The binder covered a mostly helical patch on its target, a bacterial protein annotated as ligand-binding protein SH3. Acidic side chains clustered at one end of this surface, while tyrosines, a histidine and an arginine lay toward the other.

Target sequence: MYGNPLIPGIPDDAVVNINYVVLKEGVDLDEVMERAAYLCEHVKTYHSDDGFYGGFVVLNTGGVSLEGSTAGKATEHPLKGREILIITFWKDLDSHEKSHRSDRFNQLFKELTQLAESTYEVVYKMLWQGRAYDPETARKAREAKLSAQAG

Starting design, a 90-residue minibinder: GEEVLRIAKELLEDAERKYEEFAARLKDPAKISAAKWRLNRIRRLYYMVYNGEVDKKGPQDQIHDFKSAEEVLEVMKKRHERFVKFVREN

This is the structural model for those sequences.
Amino acid sequence: MYGNPLIPGIPDDAVVNINYVVLKEGVDLDEVMERAAYLCEHVKTYHSDDGFYGGFVVLNTGGVSLEGSTAGKATEHPLKGREILIITFWKDLDSHEKSHRSDRFNQLFKELTQLAESTYEVVYKMLWQGRAYDPETARKAREAKLSAQAG
Amino acid sequence: GEEVLRIAKELLEDAERKYEEFAARLKDPAKISAAKWRLNRIRRLYYMVYNGEVDKKGPQDQIHDFKSAEEVLEVMKKRHERFVKFVREN
């Protein structure tokens, strides 16, 4: 879905759900993306007015940040190319759980797990969110305010 | 070459025709949206072949290390096959 904007304005009290999907060895990642996208399109279609705020699907590329890591000297993650995360944002836990009661959701999830060695789903509480500071936007706003005061 | 581009064009045109027929007969917006998403992935590979830019990948193709238009076509054939199955079965 190129050209769709990233999720605008997730509420501070949103629930964050992450499904950790470890893929079977040798699976076609194109097919994995197609099945994961279908599952996500179903959720977007039927649960956007029922607590779904949006989401992402991401692939583990194996990159490990040595500068940001405190645990060791690993230079490549062991699940490189073999893990996706399905990250979704919800109004509350009940809204998320309700989406899992759909027969159609469960069918689509089962189709995805045919390509998976394991799946593990964890619910998180949002502790902070923010977007990049844009100093040029801030400078322009200050200049406009000063111009309006001067003249 | 010219043969790769010809086949790529045929695959895209077939997928576009099948999408239009699918979207016209279905009422389920989730199935239509999923089919459109799959069509766009075929369409993007066509443009890589058409433009001769097999190393200029969009986000959804970053898992591929294409070395030739022939390799793009092979992935395009697989995407087309799965697309035809998807629209047939839904």

All structures here were modeled, so every effect on binding is a prediction rather than a measurement. Each round mutated the incumbent, the best design up to that point.

## Round 1: position 63

Ile63 to Leu, in a binder loop, was computed to be favorable and was carried forward. Isoleucine had touched only the target's Leu29, whereas leucine also reached Asp30 and Met33. Elsewhere, binder Lys31 settled against target Tyr38. Leucine branches farther from the backbone, which may have suited this partly hydrophobic spot.

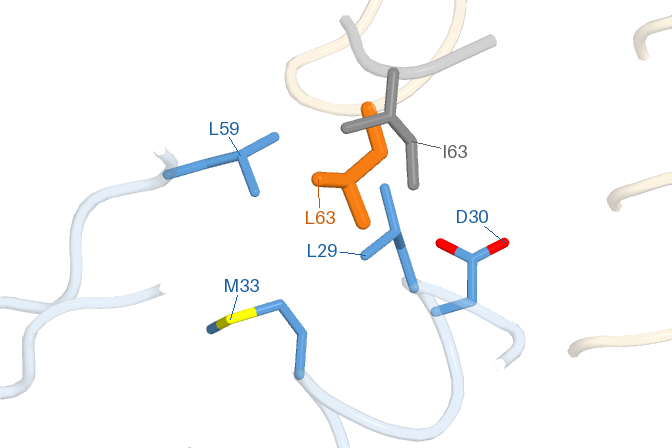
Ile63 to Leu near target Leu29, Asp30 and Met33, with the old side chain gray, the new one orange and target residues blue. Here and below, any dashes link polar atoms that lie close in one sampled model; a bond that most other predictions lack is treated as absent in the text.

## Round 2: positions 30 and 65

With Ala30 to Glu and Asp65 to Glu, predicted binding was far weaker. In the binder's second helix, alanine had nestled against target His42, Thr45 and Tyr46. Glutamate added contact with Tyr38, a hydrogen bond to His42 and a salt bridge to Arg104, but binder Lys31 left target Tyr38 and binder Leu63 left target Asp30. Loop position 65 had no lasting contact either way. This round could not separate the two mutations.

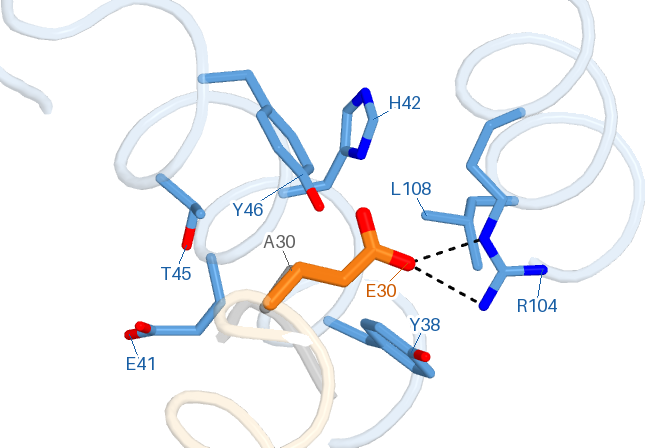
Ala30 to Glu among target Tyr38, His42, Thr45, Tyr46 and Arg104.

## Round 3: position 58

Gly58 to Ile was far inferior by the score. Neither loop residue engaged the target consistently, yet the binder shifted and its Leu63 lost target Asp30. Glycine permits backbone angles that isoleucine resists, so the loop may have needed that freedom.

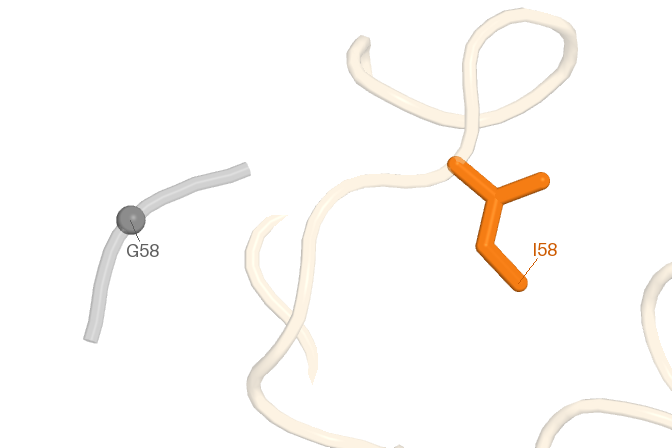
Gly58 to Ile, with the old binder overlaid on the new pose and no target residue close enough to draw.

## Round 4: position 38

Arg38 to Tyr, in the second helix, was expected to reduce affinity sharply. Tyrosine still lay against target Glu34 but could not replace arginine's salt bridge to it. Binder Arg41 took up a bridge to Glu34 and Leu63 reached target Leu59, while binder Ala30, Lys31 and Leu63 each lost a contact. Positive charge probably mattered here.

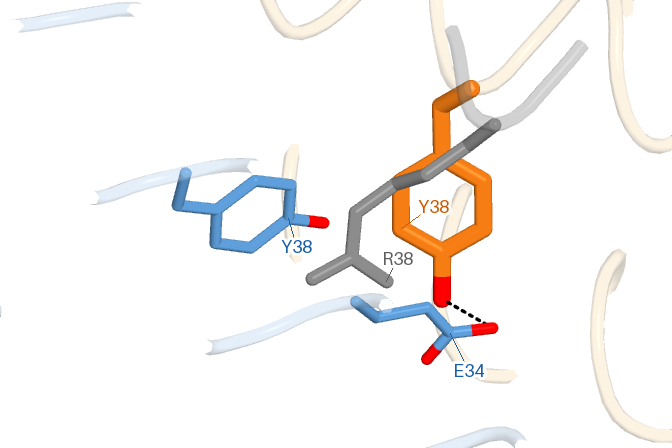
Arg38 to Tyr beside target Glu34 and Tyr38.

## Round 5: position 79

Predicted binding was stronger with Arg79 to Asn, which became the incumbent. This third-helix position traded a salt bridge to target Asp30 for a hydrogen bond and close packing with it, while binder Ser33 lost its hydrogen bond to target Glu41. Binder Arg41 already paired with Asp30, so a compact neutral partner may have fitted better than a second arginine.

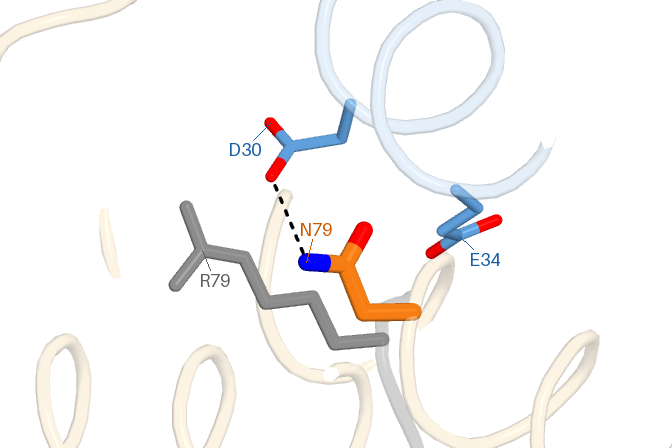
Arg79 to Asn near target Asp30 and Glu34.

## Round 6: position 30

Ala30 to Glu, now alone, was computed to be highly unfavorable. Glutamate again bonded to target His42 and Arg104 and pressed against Tyr38, which binder Lys31 no longer touched. Extra contacts need not be gains: fitting a larger polar group into alanine's space, and stripping away its water, probably cost more than the bonds repaid.

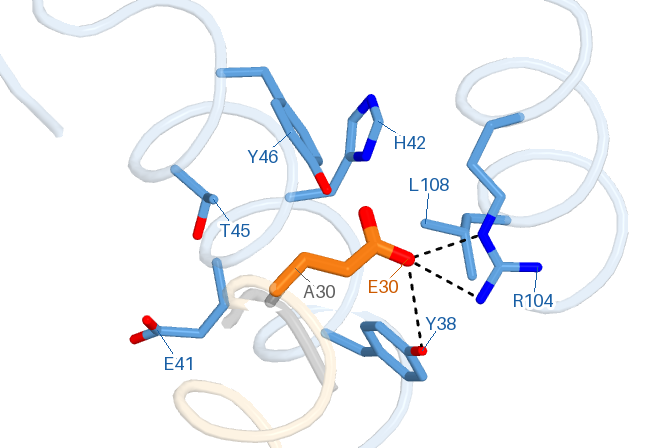
Ala30 to Glu with target Tyr38, His42, Tyr46 and Arg104.

## Round 7: positions 26 and 62

Leu26 to Ser together with Gln62 to Pro was superior by the score, and both were kept. Loop position 26 made no sustained target contact before or after, and loop position 62 only grazed target Leu59 in both forms. The contacts did not explain the gain. Proline might have stiffened the loop beside binder Leu63, but neither mutation was tested alone.

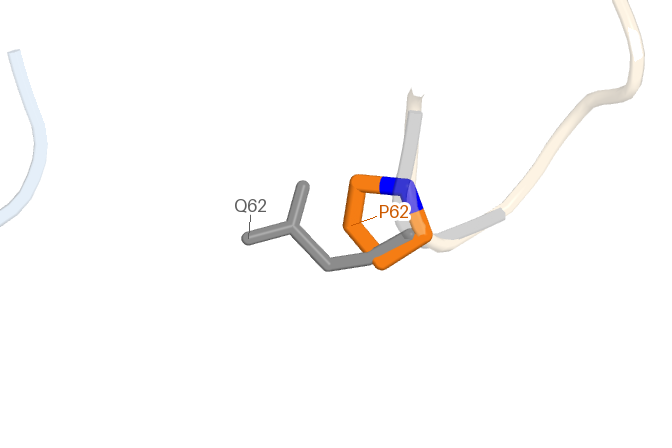
Gln62 to Pro, with no target residue near enough to be shown.

## Round 8: position 28

Asp28 to Ala was far inferior by the score. In the binder loop preceding the second helix, aspartate had made a hydrogen bond to target Tyr46 and a salt bridge to Arg104. Alanine could make neither, and the variant could not be placed reliably on the target. The carboxylate likely anchored this end of the interface.

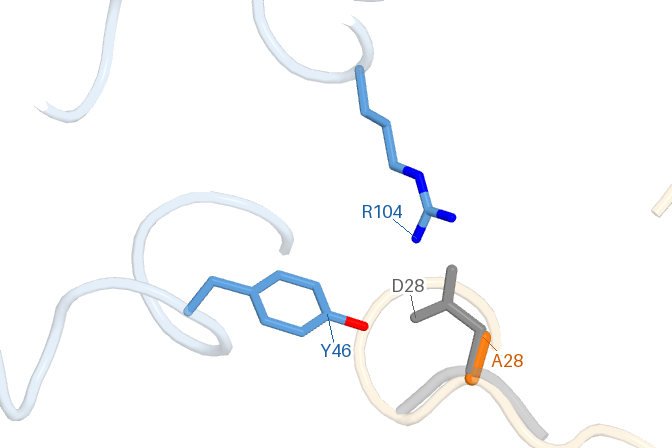
Asp28 to Ala near target Tyr46 and Arg104, with the variant superposed on the earlier design's pose.

## Round 9: positions 30 and 79

Combining Ala30 to Glu with Asn79 to Arg was expected to reduce affinity greatly. Glutamate hydrogen-bonded to target Tyr38 and His42 and paired with Arg104, while arginine restored the salt bridge to target Asp30. Binder Arg41 gained a bridge to target Glu34, but binder Lys31 again lost Tyr38. Judging from round 6, glutamate alone could have accounted for a loss this large.

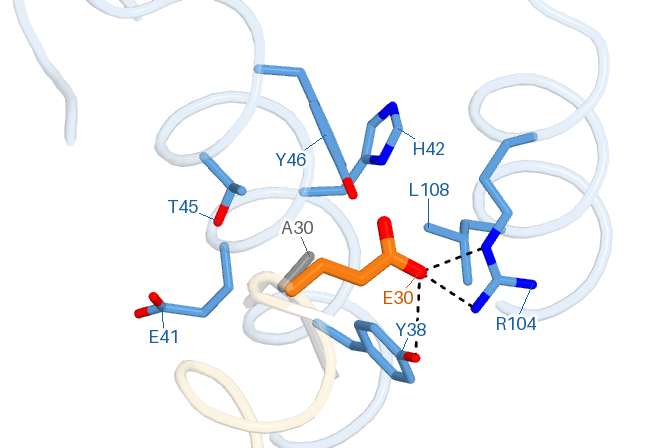
Ala30 to Glu facing target Tyr38, His42 and Arg104.

## Round 10: position 79

Asn79 to Arg by itself left predicted binding weaker. Arginine lay against target Asp30 and replaced asparagine's hydrogen bond with a salt bridge, and binder His64 also packed there. As in round 5, the shorter side chain seemed the better fit, even beside a negative charge.

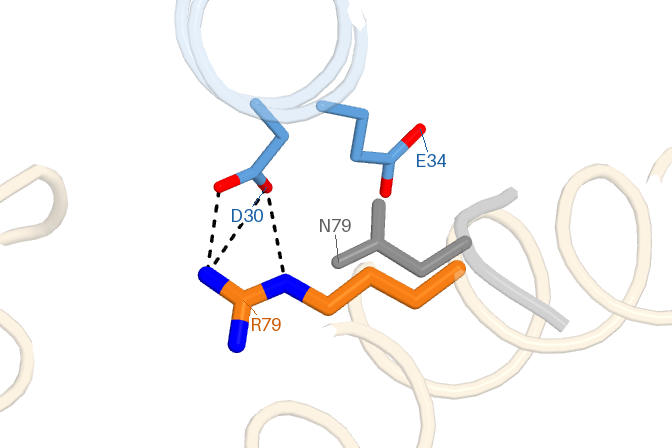
Asn79 to Arg next to target Asp30 and Glu34.

## Round 11: positions 63 and 79

Leu63 to Ile with Asn79 to Arg was computed to be unfavorable. Isoleucine this time retained leucine's contacts with target Leu29, Asp30 and Met33, and arginine again bridged to Asp30. Since arginine alone had been a setback, isoleucine's share was unclear. Any advantage of leucine probably lay in finer details of shape than which residues it reached.

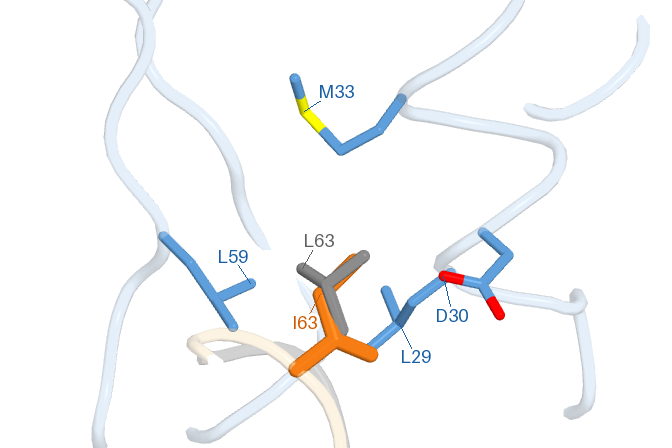
Leu63 to Ile against target Leu29, Asp30 and Met33.

## Round 12: positions 30 and 63

Predicted binding was much weaker after Ala30 to Gln and Leu63 to Val. Glutamine hydrogen-bonded to target Arg104 and the backbone of Tyr38, while the shorter valine kept target Leu29 and Met33 but missed Asp30. Binder Arg41 and His64 gained packing, whereas Lys31, Ser33 and Asn79 each lost an interaction. Crowding at position 30, even without a charge, was plausible, but valine could also have contributed.

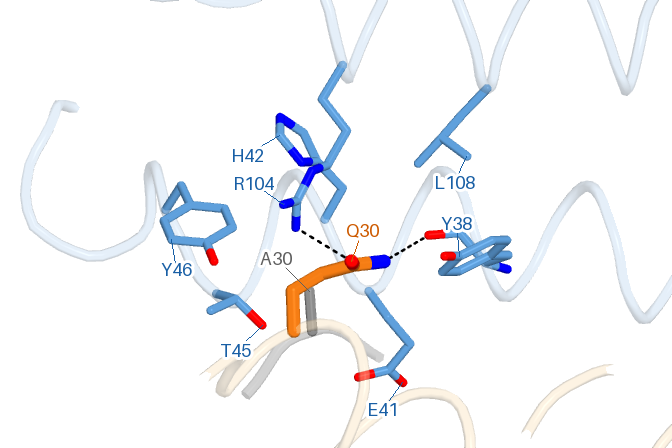
Ala30 to Gln amid target Tyr38, His42, Thr45, Tyr46 and Arg104.

## Round 13: position 41

Arg41 to Phe, in the second helix, was computed to be strongly unfavorable. Arginine had hydrogen-bonded to target Tyr2 and formed a salt bridge with Asp30. Phenylalanine merely rested against Asp30, and binder Leu63 lost its contact there. A nonpolar ring likely shielded the carboxylate from water without offering it a partner.

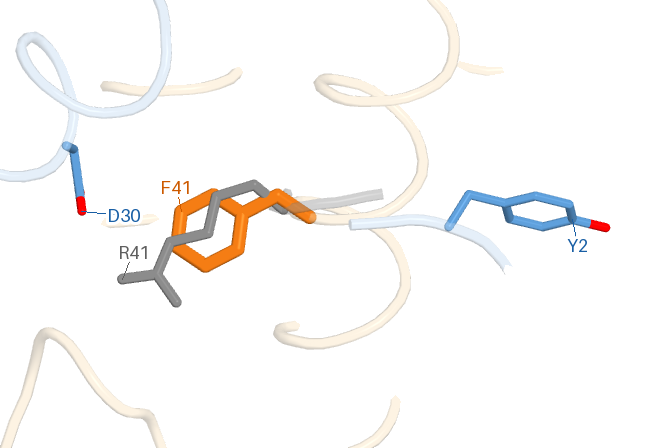
Arg41 to Phe near target Tyr2 and Asp30.

## Round 14: positions 63 and 79

Leu63 to Thr plus Asn79 to Asp was much inferior by the score. No dependable binding arrangement emerged, so the new contacts were unknown. Threonine offered less nonpolar surface to target Leu29 and Met33, and aspartate could have repelled target Asp30, asparagine's former partner. Either or both might have been responsible.

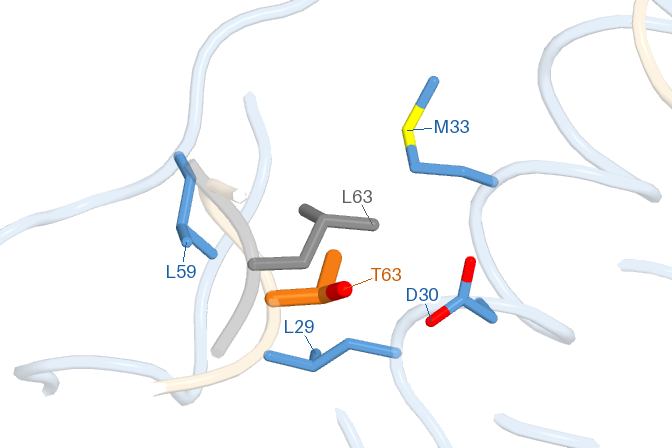
Leu63 to Thr by target Leu29, Asp30 and Met33, with the variant overlaid on the earlier design's pose.

## Round 15: position 82

Arg82 to Phe, in the third helix, was expected to reduce affinity substantially. Phenylalanine lay against target Asp30, Glu31 and Glu34 but gave up arginine's salt bridges to target Asp28 and Glu34. Binder Lys78 took over the bridge to Asp28 and His64 added packing, while binder Trp37 lost target Glu34. This acidic cluster apparently preferred a cation to a ring.

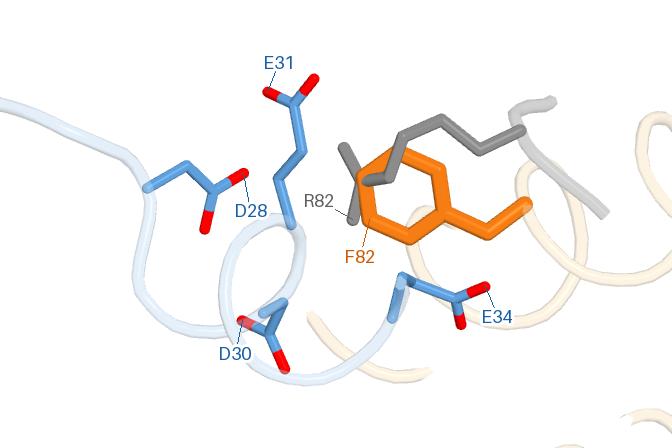
Arg82 to Phe facing target Asp28, Asp30, Glu31 and Glu34.

## Round 16: position 31

Lys31 to Arg left predicted binding essentially unchanged, and lysine stayed. Both second-helix side chains leaned on target Tyr38. Arginine also brought its charge near target Arg104, with no evident net penalty.

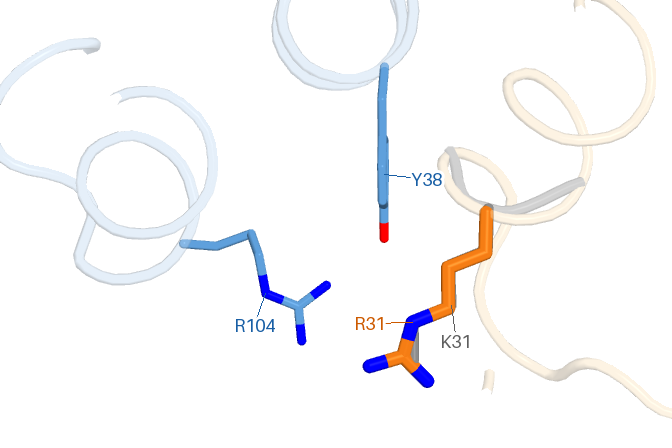
Lys31 to Arg beside target Tyr38 and Arg104.

## The final design

The best design came from round 7 and carried Leu26 to Ser, Gln62 to Pro, Ile63 to Leu and Arg79 to Asn. Its interface was modeled confidently, and its predicted binding was far stronger than the starting design's.

Final sequence: GEEVLRIAKELLEDAERKYEEFAARSKDPAKISAAKWRLNRIRRLYYMVYNGEVDKKGPQDPLHDFKSAEEVLEVMKKNHERFVKFVREN

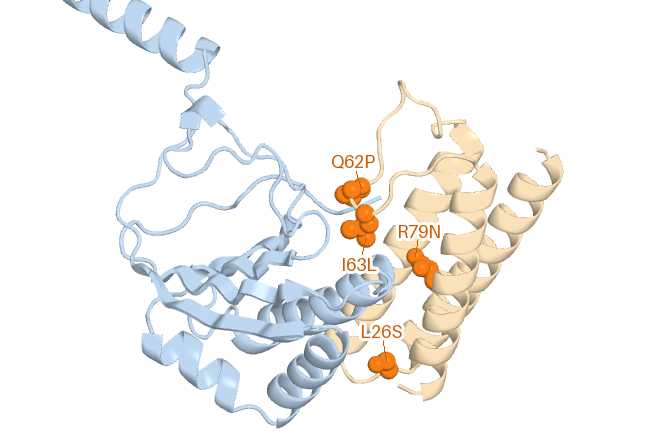
The final complex, with the target pale blue, the binder pale orange and side chains changed from the start as orange spheres.

## What the target wanted

The predictions favored arginines at binder positions 38, 41 and 82, facing target Asp28, Asp30 and Glu34, with a compact neutral asparagine at binder position 79. At the other end, they favored binder Asp28 against target Tyr46 and Arg104, a small alanine at binder position 30, and lysine or arginine at 31. Binder Leu63 suited target Leu29 and Met33. Binder Pro29, Ser33, Ala34, Trp37, His64 and Phe86 also lined the interface but were never varied.

The predictions argued against aromatic replacements for the three arginines, a long polar side chain at binder position 30, removing binder Asp28's carboxylate, and putting isoleucine in place of binder Gly58. New hydrogen bonds and salt bridges did not guarantee an improvement; how well a side chain fitted its site appeared to matter as much.